# Working through mutations in a minibinder against a heme-degrading domain protein

The starting design was a 78-residue helical minibinder, modelled with its first two helices against a heme-degrading domain-containing protein from the Terrabacteria group. The target sequence may represent just one domain of that protein.

Target: MEQFVIDRAFIDRVTYALSLSAKHNVIGYELFLYGKTLLYYCDINLSIDKASWIERKRNSCIQFENSTLDLNIKNKGDLSEFYDKYGLNTEHYCLTPGSVPIFNEHNHCVGALTITGLTPEDDHRMALKVLGIEGGL

Starting binder: SVDVRLVKRLLERIAEHPSEEAVYEARGNLLKLFRDPEAARRVLSGLSDETYERAVAAIRKYNPELASRLEETRRRVQ

Co-folded model of the target and the binder:
């Protein structure tokens, strides 16, 4: 599990990497840490409807401390089993790739980086790239 | 077993707010639906023709094979 020291330098690096990704792609993103949205962006050419997926992806990622791509694979894309097993509301959760958990140096999940606007799997790979995790774009 | 209410909701969301994310979200449960004619009949009979056609059009845009399989399933259970 890739771990990070969550300090100003970390936030500055992620902010810069997100600005570069947004310069070249029509995306939206959220950096969510310690229960707060620290950064939010919705490209002027990205529909509000596409941006609305950010919350659902983030909620699943935080709840289970795992990327929504990996949650999707683990559940074989079967939303009914996922929702029923954990008593979840379909309005606020999903298994659609694009949210990656952020672990601190003590291996606590303290947040998530969420991308929307590309294909769901490319959203996931972009989040990995922004965080500097192997397998990113 | 197929969750009829969930699959109907997924198709309704695709029809109302089409997106690649919504189509991606529905794929796994639709694949299960295609293998369960009784569940498919219940889901598809619960959709208006308008909702069905809007959902299929959106699915076709992002996943033509999935749309074709849904159309085949509907023909088999009508």
């Amino acid at each position: 599990m890739e771990q990070f020291v969550i300090d100003r330098a970390f936030i500055d690096r992620v902010t810069y990497a997100l600005s570069l990704s947004a310069k070249h792609n029509v995306i939206g993103y959220e950096l969510f840490l310690y229960g707060k949205t620290l950064l939010y962006y919705c490209d002027i050419n990205l529909s509000i409807d596409k941006a609305s997926w950010i919350e659902r992806k983030r909620n699943s990622c935080i709840q289970f401390e795992n990327s929504t791509l990996d949650l999707n694979i683990k559940n074989k894309g079967d939303l009914s089993e996922f929702y029923d097993k954990y008593g979840l509301n379909t309005e606020h959760y999903c298994l659609t790739p694009g949210s990656v958990p952020i672990f601190n140096e003590h291996n606590h999940c303290v947040g998530a980086l969420t991308i929307t606007g590309l294909t769901p799997e490319d959203d996931h790979r972009m989040a990995l790239k922004v965080l500097g995790i192997e397998g990113g774009l | 077993s197929v969750d009829v209410r969930l699959v109907k909701r997924l198709l309704e969301r695709i029809a109302e707010h089409p997106s690649e994310e919504a189509v991606y979200e529905a794929r796994g449960n639709l694949l299960k639906l295609f293998r369960d004619p009784e569940a498919a009949r219940r889901v598809l009979s619960g959709l208006s023709d308008e909702t069905y056609e809007r959902a299929v059009a959106a699915i076709r845009k992002y996943n033509p094979e999935l749309a074709s399989r849904l159309e085949e399933t509907r023909r088999r259970v009508q």

All structures and binding effects described here were predicted by computation, not measured.

Helix 2 supplied most of the contacts. At one end, binder Glu20 and Tyr24 lay against the target's Pro120 region. Binder Glu21 and Glu25 both packed on target Trp53, forming salt bridges with Lys50 and Arg56 respectively. Further along, binder Asn29 and Lys32 met the target's Asp78 to Ser80 stretch. From helix 1, Leu6 rested on target Leu79, Ser80 and Tyr83.

Each mutant was built from, and compared with, the best design so far, called the parent.

## 1. E25H and N29Y

This pair lowered predicted affinity. Binder His25 stayed on target Trp53 and reached Tyr83 and Cys94, but lost the Leu79 contact and Arg56 salt bridge. Binder Tyr29 packed on target Leu79, Ser80 and Tyr83, giving up asparagine's hydrogen bonds. The new packing apparently did not repay the lost polar interactions, though neither mutation can be blamed individually.

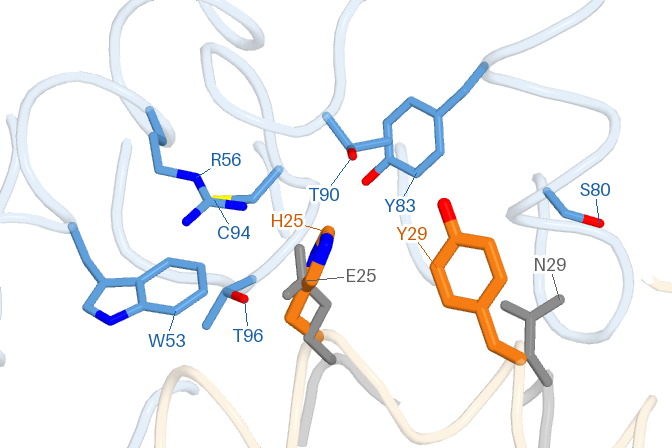
E25H and N29Y near target Trp53, Arg56, Ser80 and Tyr83, with old side chains gray, new ones orange and target residues blue. These views use one predicted model apiece and draw its polar contacts as dashes; the description keeps to bonds found in a majority of the models.

## 2. E25Q

The modelled interaction got weaker with E25Q. Glutamine is about the size of glutamate and kept the packing on target Trp53 and Leu79, but a neutral amide cannot form the salt bridge to Arg56. That points to the charge itself being useful.

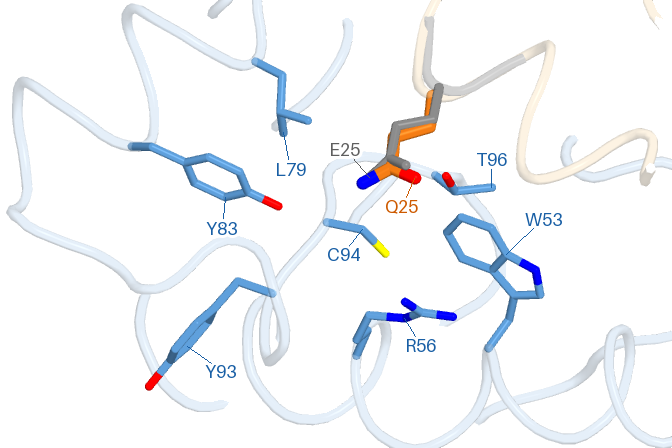
E25Q beside target Trp53, Arg56 and Leu79.

## 3. L6F

L6F raised predicted affinity and became the parent. Phenylalanine touched the same target residues as leucine: Leu79, Ser80 and Tyr83. Its broad ring plausibly covered this largely hydrophobic patch better. Elsewhere, binder Asn29 gained packing on target Asp78, while binder Asp3 and Leu10 lost packing on Ser80 and Leu79 respectively.

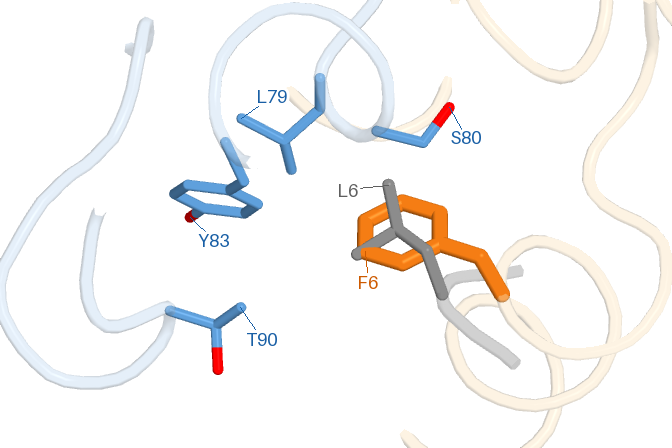
L6F with target Leu79, Ser80 and Tyr83.

## 4. F6L and S19K

Predicted affinity fell sharply with these mutations. Leu6 retained the same target partners but undid the previous improvement, and binder Asn29 lost its Asp78 packing and a hydrogen bond to Ser80. Lys19, in a binder loop, only grazed target Ser47, Asp49 and Lys50. The reversion probably accounted for part of the drop; the lysine's share was not isolated.

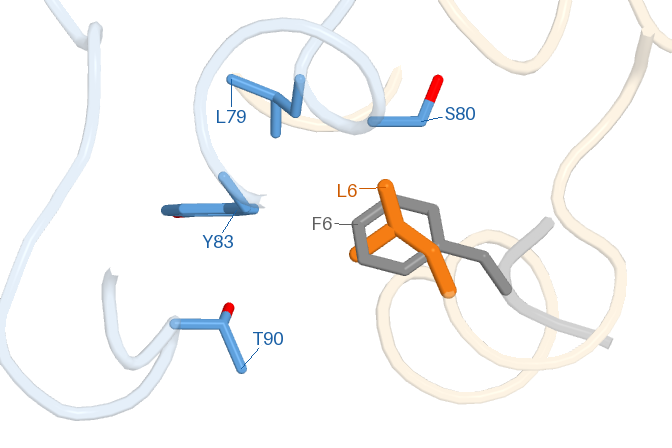
F6L against target Leu79, Ser80 and Tyr83.

## 5. L10M and E21I

Together, L10M and E21I made the modelled interaction much weaker. Binder Met10 hardly reached target Leu79, just like the leucine before it. Ile21 still packed on target Trp53 and Thr96 but lost the Lys50 salt bridge and Thr116 hydrogen bond. Binder Glu25 also traded its Arg56 salt bridge for a hydrogen bond to Thr96. Lost charge pairing seemed the likeliest cause.

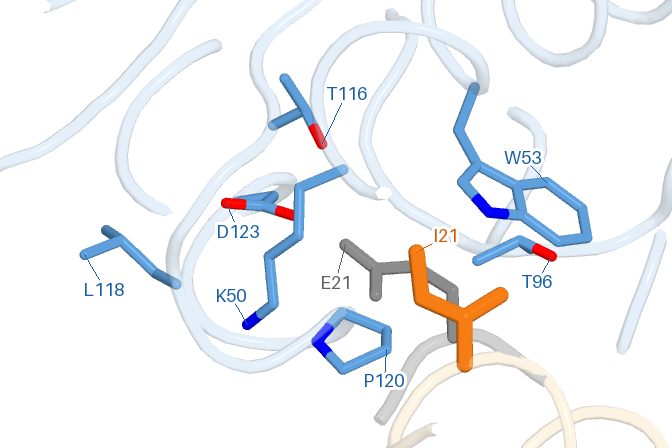
E21I among target Lys50, Trp53, Thr96 and Thr116.

## 6. E20Q and A40S

Predicted affinity was higher, and both mutations were carried forward. Binder Gln20 packed on target Thr119 and Pro120 as glutamate had, and Ser40, in helix 3, made no persistent target contact. The contacts did not explain the gain. One possibility is that a neutral amide costs less to partly bury than a carboxylate with no salt bridge, but Ser40 may have contributed indirectly.

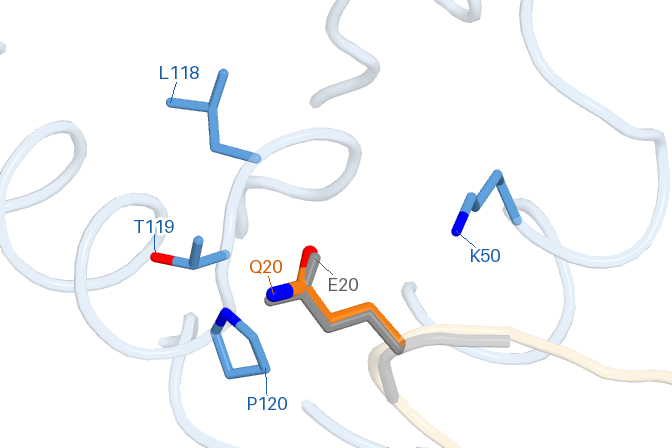
E20Q next to target Thr119 and Pro120.

## 7. E25K

E25K brought a large fall in predicted affinity, and the binder could no longer be placed reliably. The parent's glutamate had paired with target Arg56, so lysine presumably turned attraction into repulsion. This fitted the smaller penalty for merely neutralizing the position with glutamine.

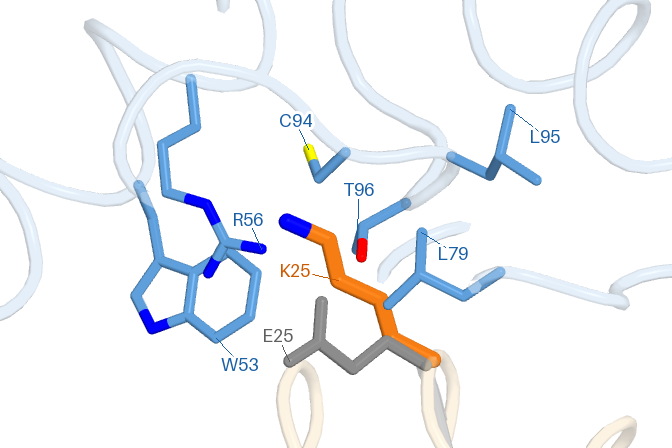
E25K laid onto the parent's pose, near target Trp53, Arg56 and Leu79.

## 8. Q20E and K32R

The modelled interaction weakened greatly with this combination. Binder Glu20 kept the packing on target Thr119 and Pro120, while Arg32 kept the Asp78 salt bridge and added packing against it. Nothing in those contacts explained the loss. Restoring the charge at position 20 may have hurt, but arginine could also have been responsible.

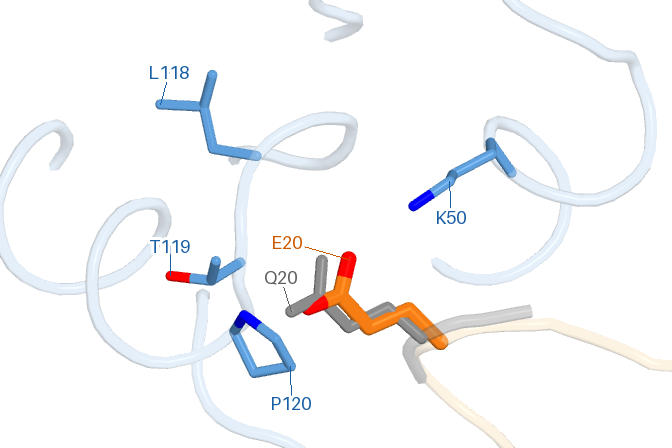
Q20E alongside target Thr119 and Pro120.

## 9. R13L and Y24K

These mutations left predicted affinity far lower, with no dependable binding pose. Binder Arg13 had sat near the like-charged target Arg56, so removing it might have offered some relief. Binder Tyr24, however, had packed on target Pro97, Pro120 and Glu121 and hydrogen-bonded to Glu121. Aromatic rings pack well against prolines, and lysine offers no such flat face. That made Y24K the stronger suspect, although it was never tested alone.

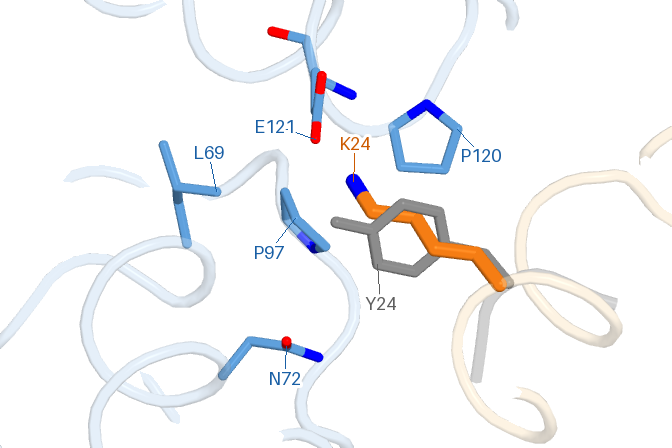
Y24K superimposed on the parent's pose, with target Pro97, Pro120 and Glu121.

## 10. E25V and N29K

A much weaker modelled interaction followed, and the binder's position was uncertain. Valine could not replace binder Glu25's salt bridge to target Arg56. Lysine lacked the compact amide with which binder Asn29 had hydrogen-bonded to target Asp78, Ser80 and the nearby backbone. Either loss could have mattered.

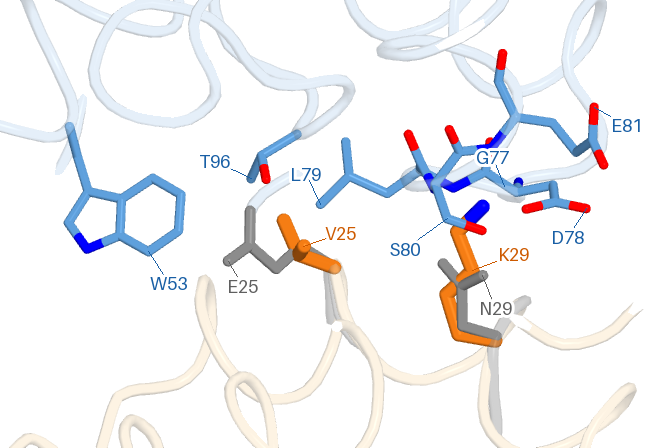
E25V and N29K placed on the parent's pose, near target Trp53, Asp78, Leu79 and Ser80.

## 11. D3N

Predicted affinity was essentially unchanged by D3N, so the parent stayed. The mutation removed a negative charge near target Asp84, leaving an asparagine that only brushed Ser80 and Asp84. In this peripheral binder loop, the repulsion had probably cost little.

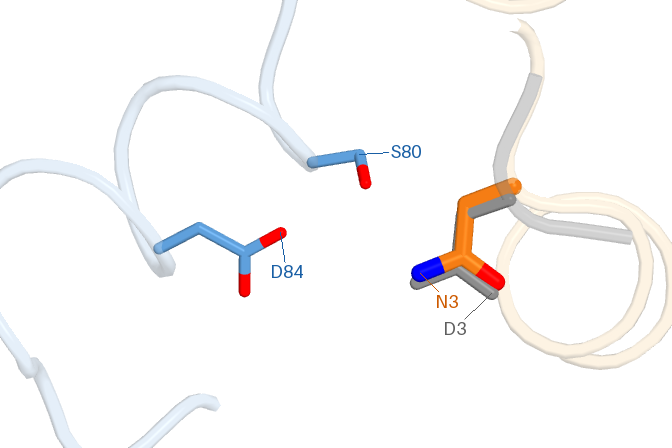
D3N near target Ser80 and Asp84.

## 12. A22R

With A22R the modelled interaction got stronger, and this mutant became the parent. Alanine, on helix 2, had scarcely touched target Trp53, whereas arginine's long side chain reached Asp49 and formed a salt bridge. The new pairing apparently outweighed the loss of binder Glu21's hydrogen bond to target Thr116.

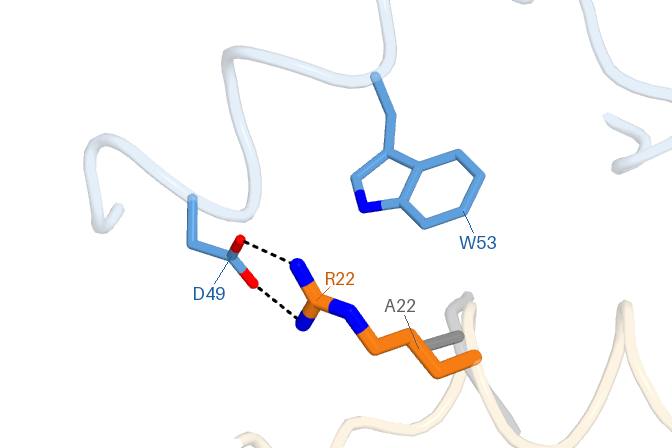
A22R with target Asp49 and Trp53.

## 13. E21A

E21A cut predicted affinity severely and left no trustworthy pose. In the parent, Glu21 had packed on target Lys50 and Trp53 and formed a salt bridge with Lys50. Alanine's methyl group had neither the reach nor the charge, so packing and pairing were probably lost together.

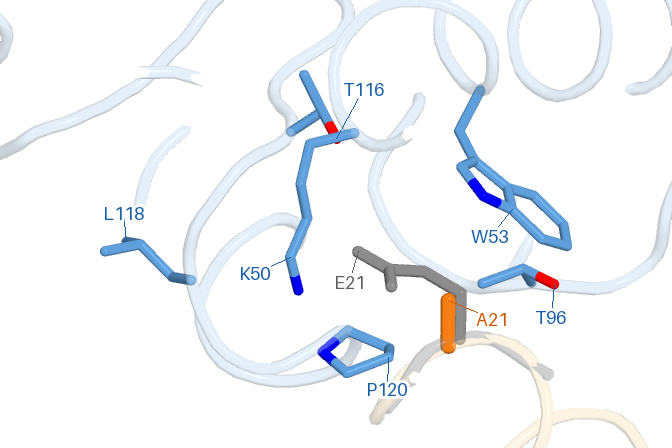
E21A overlaid on the parent's pose, near target Lys50, Trp53 and Thr96.

## 14. E21W

Predicted affinity was far lower for E21W, again without a well-defined pose. Tryptophan offered plenty of surface but no charge for target Lys50, and it may have been too bulky beside Trp53. Small, branched and aromatic replacements had now all fared badly here (isoleucine in a double mutant), suggesting that the carboxylate mattered.

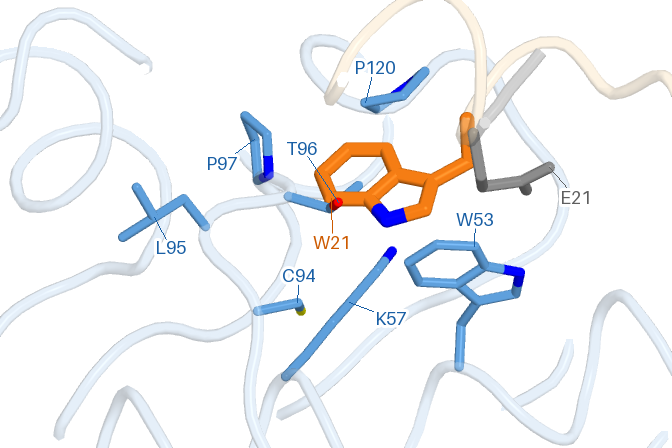
E21W laid onto the parent's pose, among target Trp53, Lys57, Thr96 and Pro97.

## 15. F6Q

The modelled interaction became much weaker with F6Q. Binder Gln6 kept contact with target Ser80 but lost Leu79 and Tyr83, the hydrophobic part of the patch. A polar amide was presumably a poor cover for that surface, and binder Asp3 regaining its Ser80 contact did not compensate.

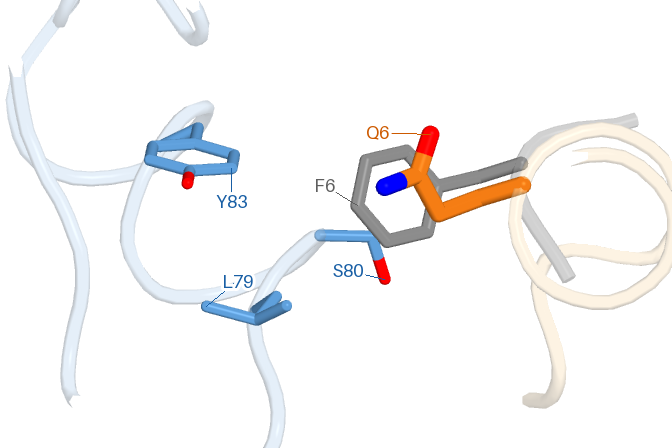
F6Q beside target Leu79, Ser80 and Tyr83.

## 16. Q20H

Q20H made no appreciable difference to predicted affinity, and Gln20 was retained. Histidine packed on the same target residues, Thr119 and Pro120. Both side chains are polar and usually neutral, so this position seemed tolerant of a change in shape.

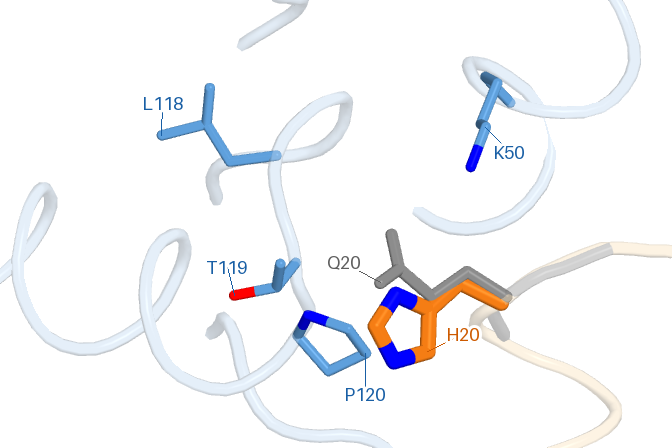
Q20H against target Thr119 and Pro120.

## 17. F6M

Predicted affinity dropped with F6M, though less than with glutamine. Methionine kept the packing on target Leu79, Ser80 and Tyr83, and binder Asp3 and Leu10 regained their contacts with Ser80 and Leu79. As with leucine, touching the same residues did not match phenylalanine, perhaps because the rigid ring fitted the patch more closely.

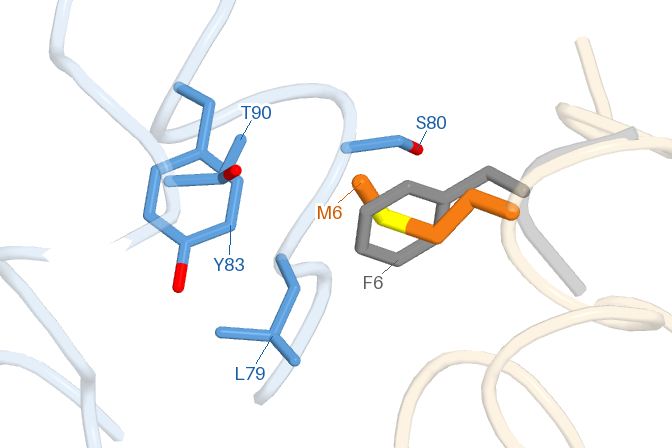
F6M with target Leu79, Ser80 and Tyr83.

## The best design and what the predictions favored

The best design was mutant 12, carrying L6F, E20Q, A22R and A40S. Its predicted affinity was far higher than that of the starting design, and its interface was modelled with confidence.

Final binder: SVDVRFVKRLLERIAEHPSQERVYEARGNLLKLFRDPEASRRVLSGLSDETYERAVAAIRKYNPELASRLEETRRRVQ

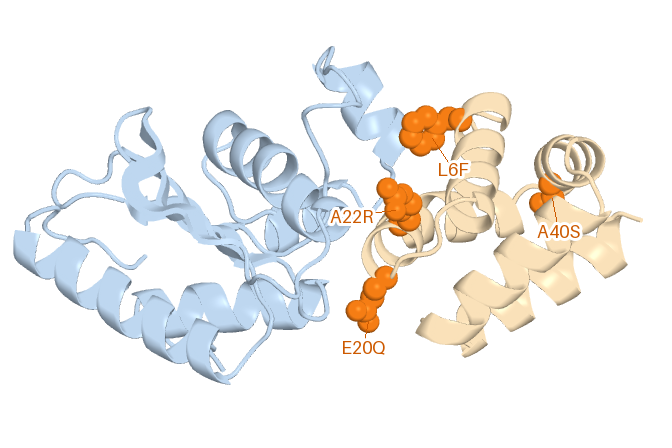
The final complex, with the target pale blue, the binder pale orange and side chains that differ from the start as orange spheres.

The predictions favored charges on helix 2 matched to the target residues around Trp53: binder Glu21 for Lys50, Glu25 for Arg56 and Arg22 for Asp49. On helix 1, they favored an aromatic ring at position 6 over target Leu79 and Tyr83, with leucine and methionine behind and glutamine far behind.

The remaining preferences were less certain because they rested largely on double mutants. The models leaned toward neutral, polar Gln or His at binder position 20, Tyr24 against the target's prolines, Asn29 for hydrogen bonding along Asp78 to Ser80, and Lys32 opposite Asp78. Ser40 was carried along without a demonstrated role, and neutralizing Asp3 brought no predicted benefit.

The changes to avoid, according to these predictions, were removing the negative charge at binder position 21 or 25, reversing it at 25, and putting a polar side chain at 6. More tentatively, they argued against an unpaired acid at 20 and against giving up the ring at 24 or the amide at 29.